Target, a response regulator receiver protein from Natrinema versiforme: MYKRQGRTALEQLSESIDVVLLDRHMPDITGDRVLEEIRAAGYDCWVIMVTAVDPGLDIVELDLDDYVTKPVTRAQLTRIIENLRVQSRYGDGDRRELESLSNKMETLEDEHSVEELTETEGYQRLESELKDLSDSLLEDIDE

Starting design, a 63-residue minibinder: PPPPGRYLPVLIVDPDADPDFLRRIRILVAFLAEEYGMIDLDPDDIAYDVDEDGNITVYLPLP

Modelled complex:
């Protein structure tokens, strides 16, 4: 009951862990802080927030790869597992980043109106990043 | 312990993760793996470990 899940998870992390499903609200340490420490340690594992906390525009600033709001539906579990398969297939680079940006944008679009999002600088930056990255990937495919 | 073959280790750090959530993941992984050519995967055969603080590592099979 007074678990140290966040701290123990950080102690278990190694290059052998490819994916982390992480709750934002934990009794010992927040998931946001765990994510910060994962990235500060240099791990580039795929981090999915799975949490009861609704995603605000703050997730633009978090170095996460996907966000899922509890309770987790079958459709969301399917998306999680498909994303994991994509990560294992492509491994790294621009395709992985494209999937991460796409996940963030889809999360925001599911929770916010188009009018709100299009007026938001953070979302505008995500759109620009996604466009630049997809243009770059299309040029590589055309080679 | 980690299973033989190729797998993707997934660490679940969630105080609310319970046996039903884990079972739902394992059923869906087995179902999707079958669609991608991994035949006869039983959800009950998908390996996992639980540490003393409740963190779960699930070993998702890869083709």
């Amino acid at each position: 009951m007074y678990k140290r899940q966040g701290r123990t998870a950080l102690e278990q992390l190694s290059e052998s862990i490819d994916v982390v499903l992480l709750d934002r609200h934990m009794p010992d340490i927040t998931g946001d802080r765990v994510l910060e420490e994962i990235r500060a340690a240099g791990y580039d594992c795929w981090v999915i927030m799975v949490t009861a906390v609704d995603p605000g525009l703050d997730i633009v600033e978090l170095d996460l790869d996907d966000y899922v709001t509890k309770p987790v539906t079958r459709a969301q579990l399917t998306r999680i597992i498909e994303n994991l398969r994509v990560q294992s297939r492509y491994g790294d680079g621009d395709r992985r980043e494209l999937e991460s940006l796409s996940n963030k944008m889809e999360t925001l679009e599911d929770e916010h109106s188009v009018e709100e999002l299009t007026e938001t600088e953070g979302y505008q930056r995500l759109e620009s990043e996604l466009k630049d990255l997809s243009d770059s990937l299309l040029e590589d495919i055309d080679e | 312990p980690p299973p033989p073959g190729r797998y993707l280790p997934v660490l679940i750090v969630d105080p609310d993760a319970d046996p039903d959530f884990l079972r739902r993941i394992r059923i869906l992984v087995a179902f999707l793996a079958e669609e991608y050519g991994m035949i006869d995967l039983d959800p009950d055969d998908i390996a996992y470990d639980v540490d003393e603080d409740g963190n779960i590592t699930v070993y998702l099979p890869l083709p």

The binder's first strand pairs with the target's strand at V19–L22. Its helix lies against target L77, I81 and R85, while binder residues 51–55 meet the target helix bearing Q5, T8 and Q12. All structures and effects on binding here are computed estimates, not measurements. Each mutant is built on and compared with the incumbent, the best design so far.

Mutant 1 combines L11E and Y36F. Binder L11, in the first strand, makes backbone hydrogen bonds with target V19 and L21; Y36, in the helix, rests against target R85. Is this a predicted improvement over the incumbent?

Prediction: No, it is a large step backward, with no reliable bound structure. A charge beside the nonpolar target strand is a plausible cause, but the changes are not tested separately.

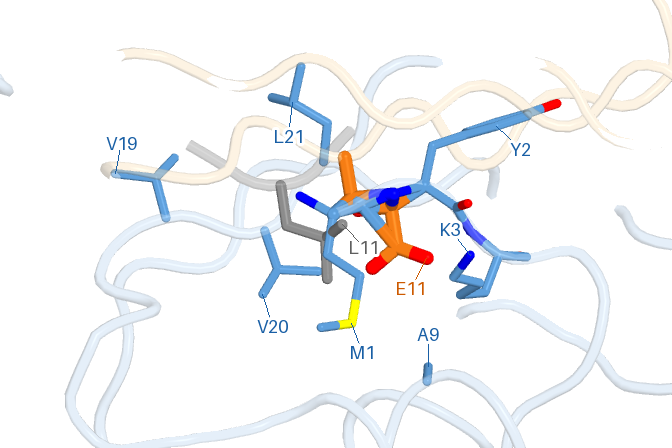
L11E near target V19, V20 and L21, with the old side chain gray, the new one orange and target residues blue. Only one of the repeated predictions is pictured each time, with dashes for its possible hydrogen bonds; the discussion ignores those that don't recur across predictions.

Mutant 2 makes L11I alone, at the same position paired with target V19 and L21. How does predicted affinity respond?

Prediction: It falls. I11 keeps the backbone bonds and touches target A9, Q12, I17 and V20, while binder R24 loses target L77. The contacts do not clearly explain the drop; isoleucine's branch near the backbone may fit less comfortably.

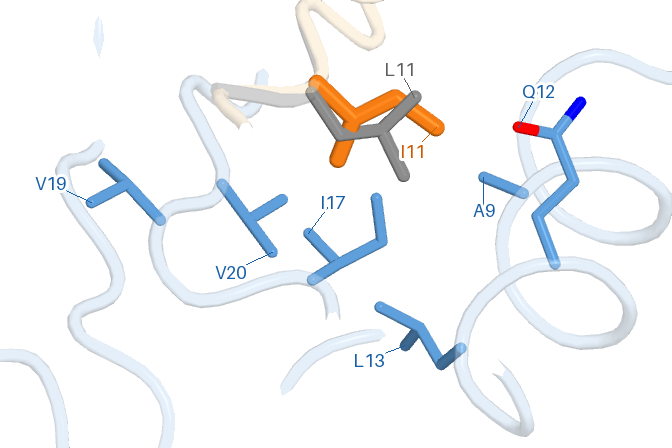
L11I with target A9, Q12, I17 and V20.

Mutant 3 is N55R. Binder N55, in the third strand, hydrogen-bonds to the backbone and side chain of target Q5 and touches A9. True or false: the change strengthens modelled binding.

Prediction: False; binding gets much weaker, and no dependable pose emerges. Long, charged arginine probably cannot reproduce the close-range bonds of asparagine's compact amide.

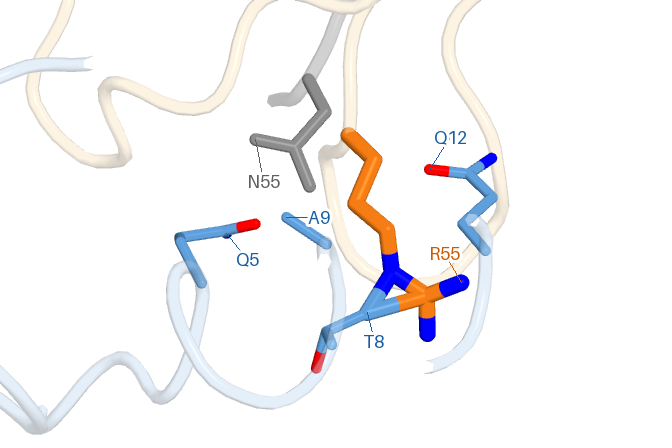
N55R with target Q5, T8 and A9.

Mutant 4 is V13N. Binder V13, in the first strand, nestles against target Q5, A9, L22 and M26, its backbone bonded to L21 and D23. Would the change hurt the binder's expected grip?

Prediction: Yes, severely; the binder can no longer be placed with confidence. A polar amide likely gives up water here without finding partners in the mostly nonpolar pocket.

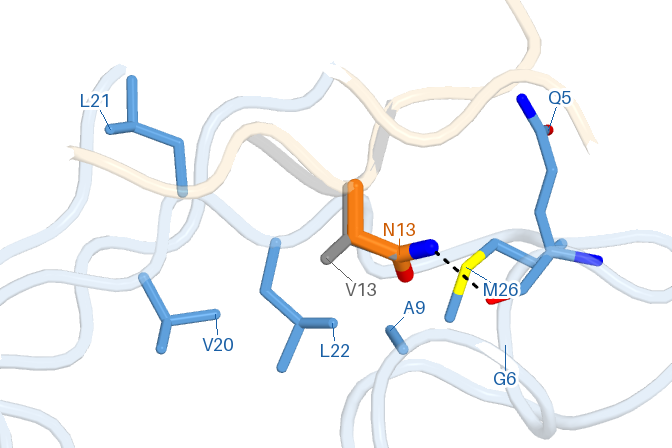
V13N with target Q5, A9, L22 and M26.

Mutant 5 pairs Y36L with L60F. Binder Y36 leans on target R85, and L60, in the third strand, only grazes target L84. Would it be preferred over the incumbent for modelled binding?

Prediction: No; neither binds appreciably better. F60 settles against L84, L36 has no lasting contact, and binder R24 loses target L77. Gains and losses may cancel.

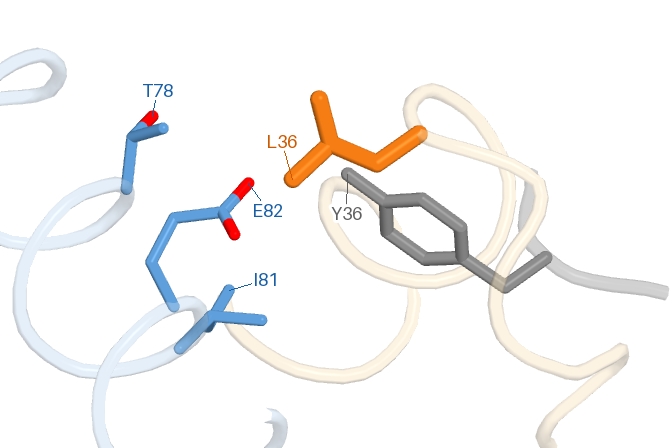
Y36L near target I81 and E82, with the old binder laid onto the new pose.

Mutant 6 is P9R. Binder P9, in the first strand, touches target I17 and D18 and shares backbone bonds with D18 and V19. Is this a gain or a loss for predicted binding?

Prediction: A gain, and P9R joins the incumbent. R9 keeps the pairing, lies against target S16 and I17, and adds a hydrogen bond from its backbone to D18. Proline lacks a backbone NH, so supplying one may be the benefit; no salt bridge appears. The gain comes despite binder L8, R24 and L62 losing target V19, V72 and S88, respectively.

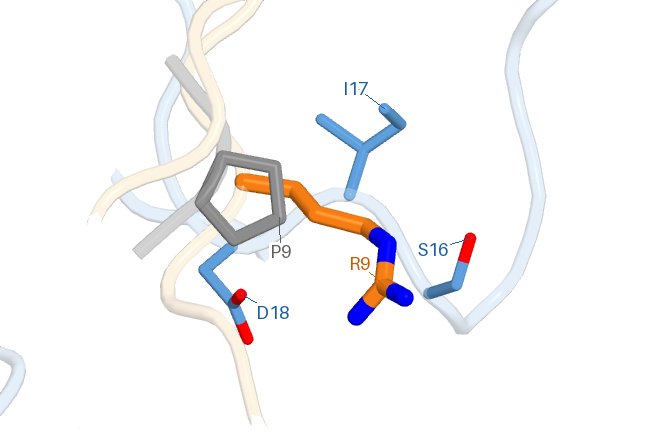
P9R with target S16, I17 and D18.

Mutant 7 is Y36R, replacing the binder tyrosine that rests on target R85. Does it improve on the incumbent's predicted binding?

Prediction: No, it is on par. R36 forms a salt bridge with target E82 but sits near the positive R85, so attraction and repulsion may offset each other.

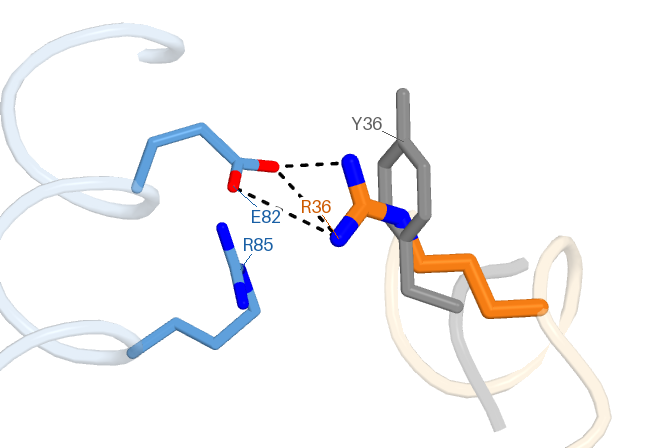
Y36R with target E82 and R85, the old binder laid onto the new pose.

Mutant 8 is E35T, at a binder helix position with no consistent target contact. What happens to predicted affinity?

Prediction: It holds steady. T35 is also out of contact, which may explain the indifference. Binder R24 regains target V72, L62 regains S88, and Y36 bonds to target E82, without net benefit.

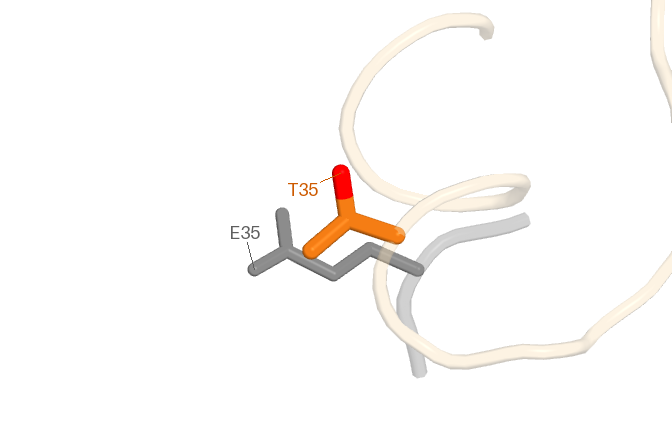
E35T, with no target residue close enough to draw.

Mutant 9 combines I12V and V13L in the first strand. Binder I12 touches target L21, and V13 sits against target A9, L22 and M26. True or false: computed binding strengthens.

Prediction: False; it weakens. V12 still meets L21, while L13 trades M26 for V20. Binder D14, D16 and D53 lose contacts with target Q5, K70 and R4, respectively. The larger leucine may displace its neighbours, though this pair alone cannot assign blame.

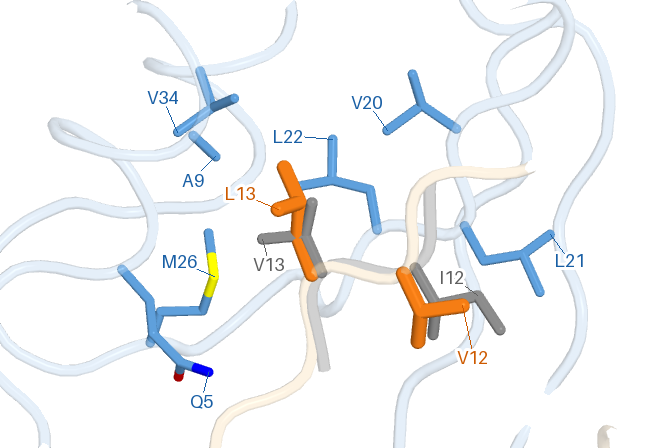
V13L and I12V with target A9, V20, L21, L22 and M26.

Mutant 10 combines I12L and D53Y. Binder I12 rests on target L21; D53, in a loop, touches target R4, Q5 and T8 and hydrogen-bonds to T8. Would the modelled grip suffer?

Prediction: Yes, binding weakens. L12 retains L21, but Y53 only touches T8, whose hydrogen bond passes to binder N55. Binder D16 loses target K70, and D51 loses its packing with Q12. The bulky ring may suit this polar patch poorly, but I12L could contribute.

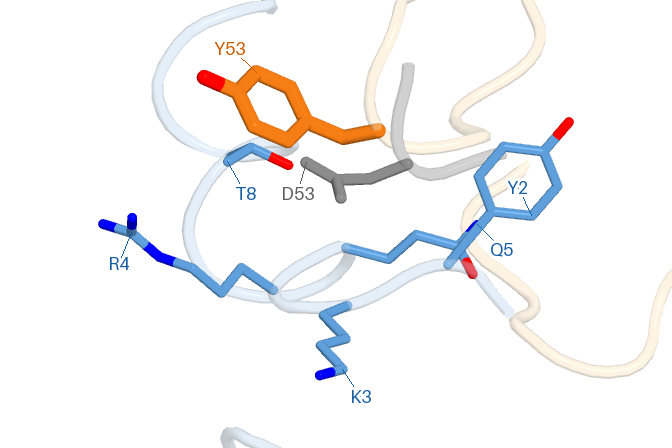
D53Y with target R4, Q5 and T8.

Mutant 11 is D45T, at a binder loop position making no sustained target contact. Is it preferable to the incumbent for predicted binding?

Prediction: No; the two are about equal. T45 also stays clear of the target, so the lost charge probably matters little.

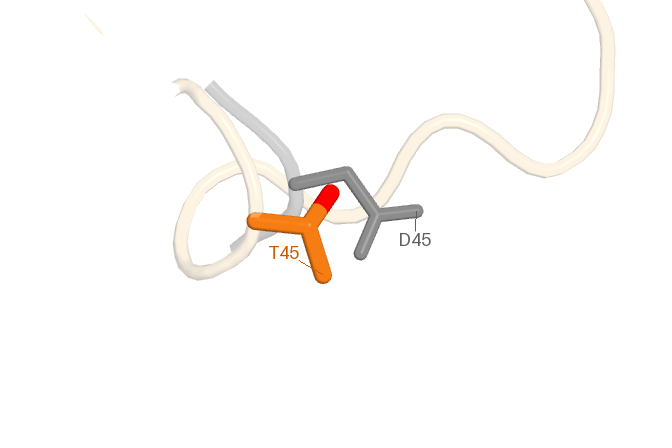
D45T, with no target residue near enough to show.

Mutant 12 joins I12H and D53E. Binder I12 contacts target L21, and D53 bonds to target T8 beside R4 and Q5. Is a gain or a loss in binding expected?

Prediction: A large loss, leaving no trustworthy pose. Polar histidine may suit L21 badly, and glutamate may overreach T8; either or both could be responsible.

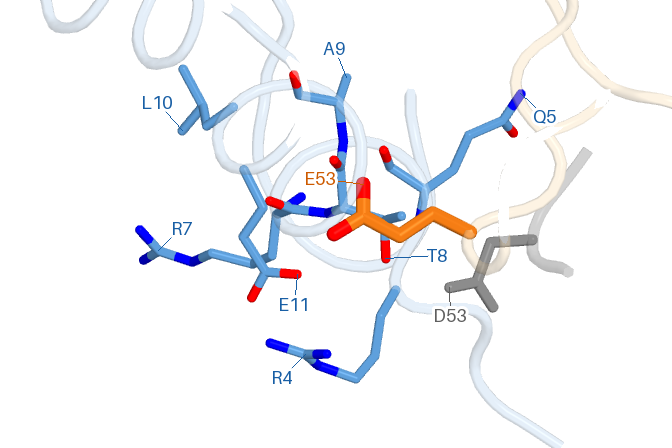
D53E near target R4, Q5 and T8, with the mutant laid onto the earlier design's pose.

Mutant 13 makes V13L alone, replacing the binder valine against target A9, L22 and M26. Is this an improvement in modelled binding?

Prediction: No, it is a step backward. L13 again exchanges M26 for V20, and binder D14 and D53 lose target Q5 and R4, although N55 gains a bond to T8. V13L is thus harmful by itself. Taken with V13N, this suggests a pocket suited to something both small and nonpolar.

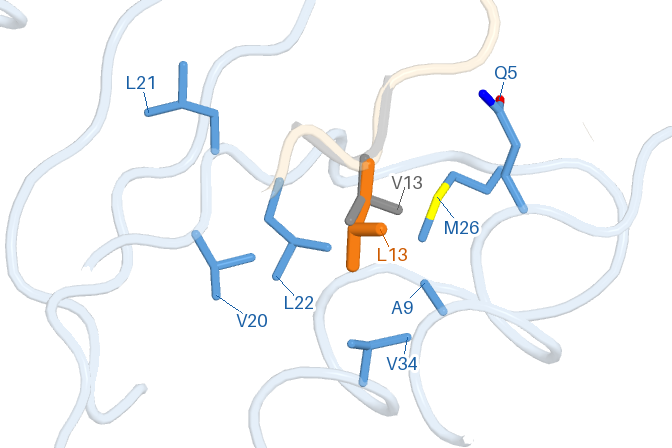
V13L with target A9, V20, L22 and M26.

Mutant 14 combines L8Q and I27N. Binder L8, in the first strand, touches target D18, L84 and Q87; I27, in the helix, has no regular target contact. How does predicted affinity move?

Prediction: It rises, and both changes are carried forward. Q8 stays against D18 and L84 and hydrogen-bonds to Q87 and the backbone of L84, while N27 remains out of contact. Binder R24 and D53 gain bonds to the target backbone at V72 and R4, and L32 loses target I81. Glutamine's new bonds are a plausible explanation, but its effect is not isolated.

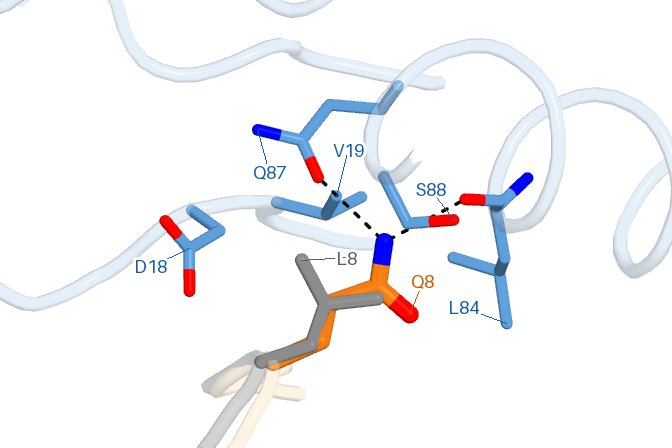
L8Q with target D18, L84 and Q87.

Mutant 15 is I46V, in a binder loop and without a stable target contact. True or false: predicted binding strengthens.

Prediction: True, it improves, and I46V enters the incumbent. V46 stays off the target, but binder L28 gains target I80, and L32 gains I81 and L84; D14 and D53 lose bonds to Q5 and R4. The effect looks indirect, perhaps because the smaller side chain lets the helix settle differently.

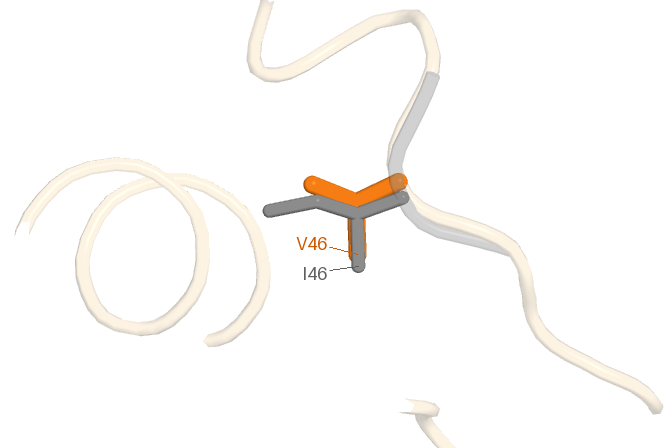
I46V, with no target residue within drawing range.

Mutant 16 combines F21D and L28G in the helix. Binder F21 covers target L21 and V72, and L28 presses against target L77, I80 and I81. Would these changes hurt the expected grip?

Prediction: Yes, binding weakens. D21 has no persistent contact, and G28 merely brushes I81. Other contacts shift, with binder F31 reaching target R74 and R24 losing V72. Lost nonpolar packing is the likely cause, and glycine may also loosen the helix, but the changes' shares are unknown.

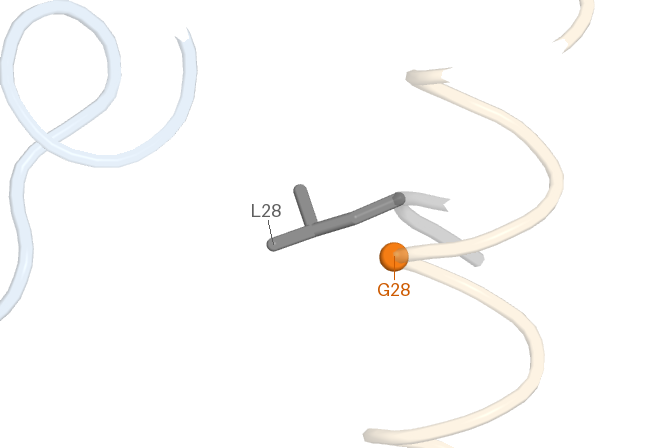
L28G, with the old binder laid onto the new pose and no target residue close enough to draw.

Mutant 17 is A33S, at a binder helix position that does not steadily touch the target. Would modelled binding favor it over the incumbent?

Prediction: No, the incumbent binds better. S33 makes no contact either, yet binder V13, L28 and L32 lose target Q5, I80 and L84, respectively. D14, D16 and D51 gain contacts without making up the difference. Serine favors helices less than alanine does and may disturb how this one sits.

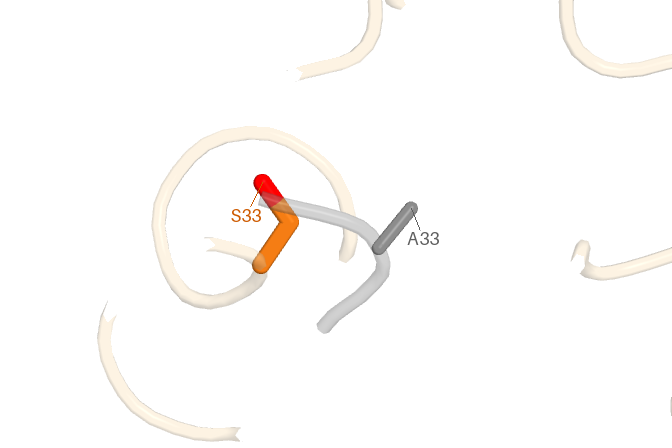
A33S, with no target residue near enough to draw.

Mutant 18 combines A33S and E35T. Binder A33 lies off the interface, while E35 in the current incumbent forms a salt bridge with target R85. Is this a predicted gain or loss for binding?

Prediction: A loss. Neither new residue holds a target contact, so the bridge disappears. Binder R24, L28 and L32 lose target L77, I80 and L84, although M38 reaches R85 and D14 and D16 gain bonds. A33S alone is already unfavorable, so the bridge's worth remains uncertain.

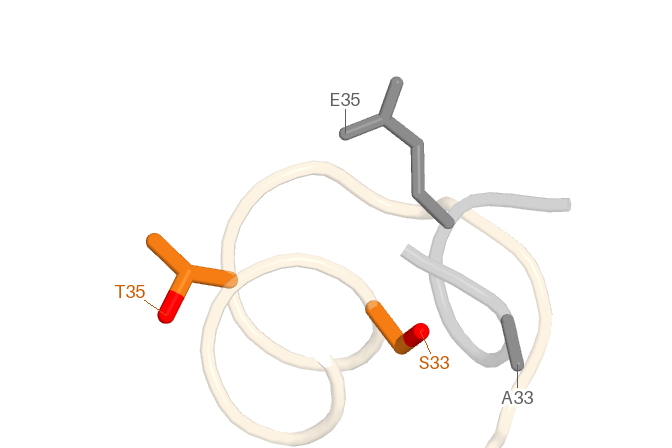
E35T and A33S, with the old binder laid onto the new pose and no target residue close enough to show.

The best design overall is mutant 15, carrying L8Q, P9R, I27N and I46V. It has a confidently modelled interface and is predicted to bind far better than the start.

Final design: PPPPGRYQRVLIVDPDADPDFLRRIRNLVAFLAEEYGMIDLDPDDVAYDVDEDGNITVYLPLP

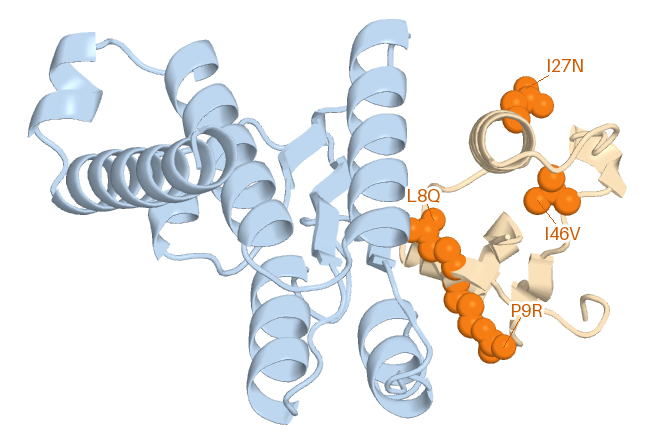
The whole final complex, with the target pale blue, the binder pale orange and side chains that differ from the start as orange spheres.

For this target, the predictions favor a binder strand paired along target D18–D23. They prefer arginine to proline at binder position 9, probably for its backbone NH, leucine to isoleucine at 11, and small, nonpolar valine at 13. Binder I12 rests on target L21, and Q8 offers an amide to target Q87 and the L84 backbone, though both are varied only alongside other changes.

On the helix, the favored design sets nonpolar binder F21, I25, L28 and L32 against target L21, V72, L77, I80, I81 and L84. Binder A33 and V46 appear to support this from outside the interface. At target Q5 and T8, short hydrogen-bonding side chains look best: binder N55 and, less certainly, D53. Binder positions 36 and 45 tolerate the replacements tried.

The predictions argue against a polar or larger residue at binder position 13, arginine at 55, serine at 33 and stripping the helix's nonpolar face. More tentatively, they discourage charged or polar side chains at 11 and 12.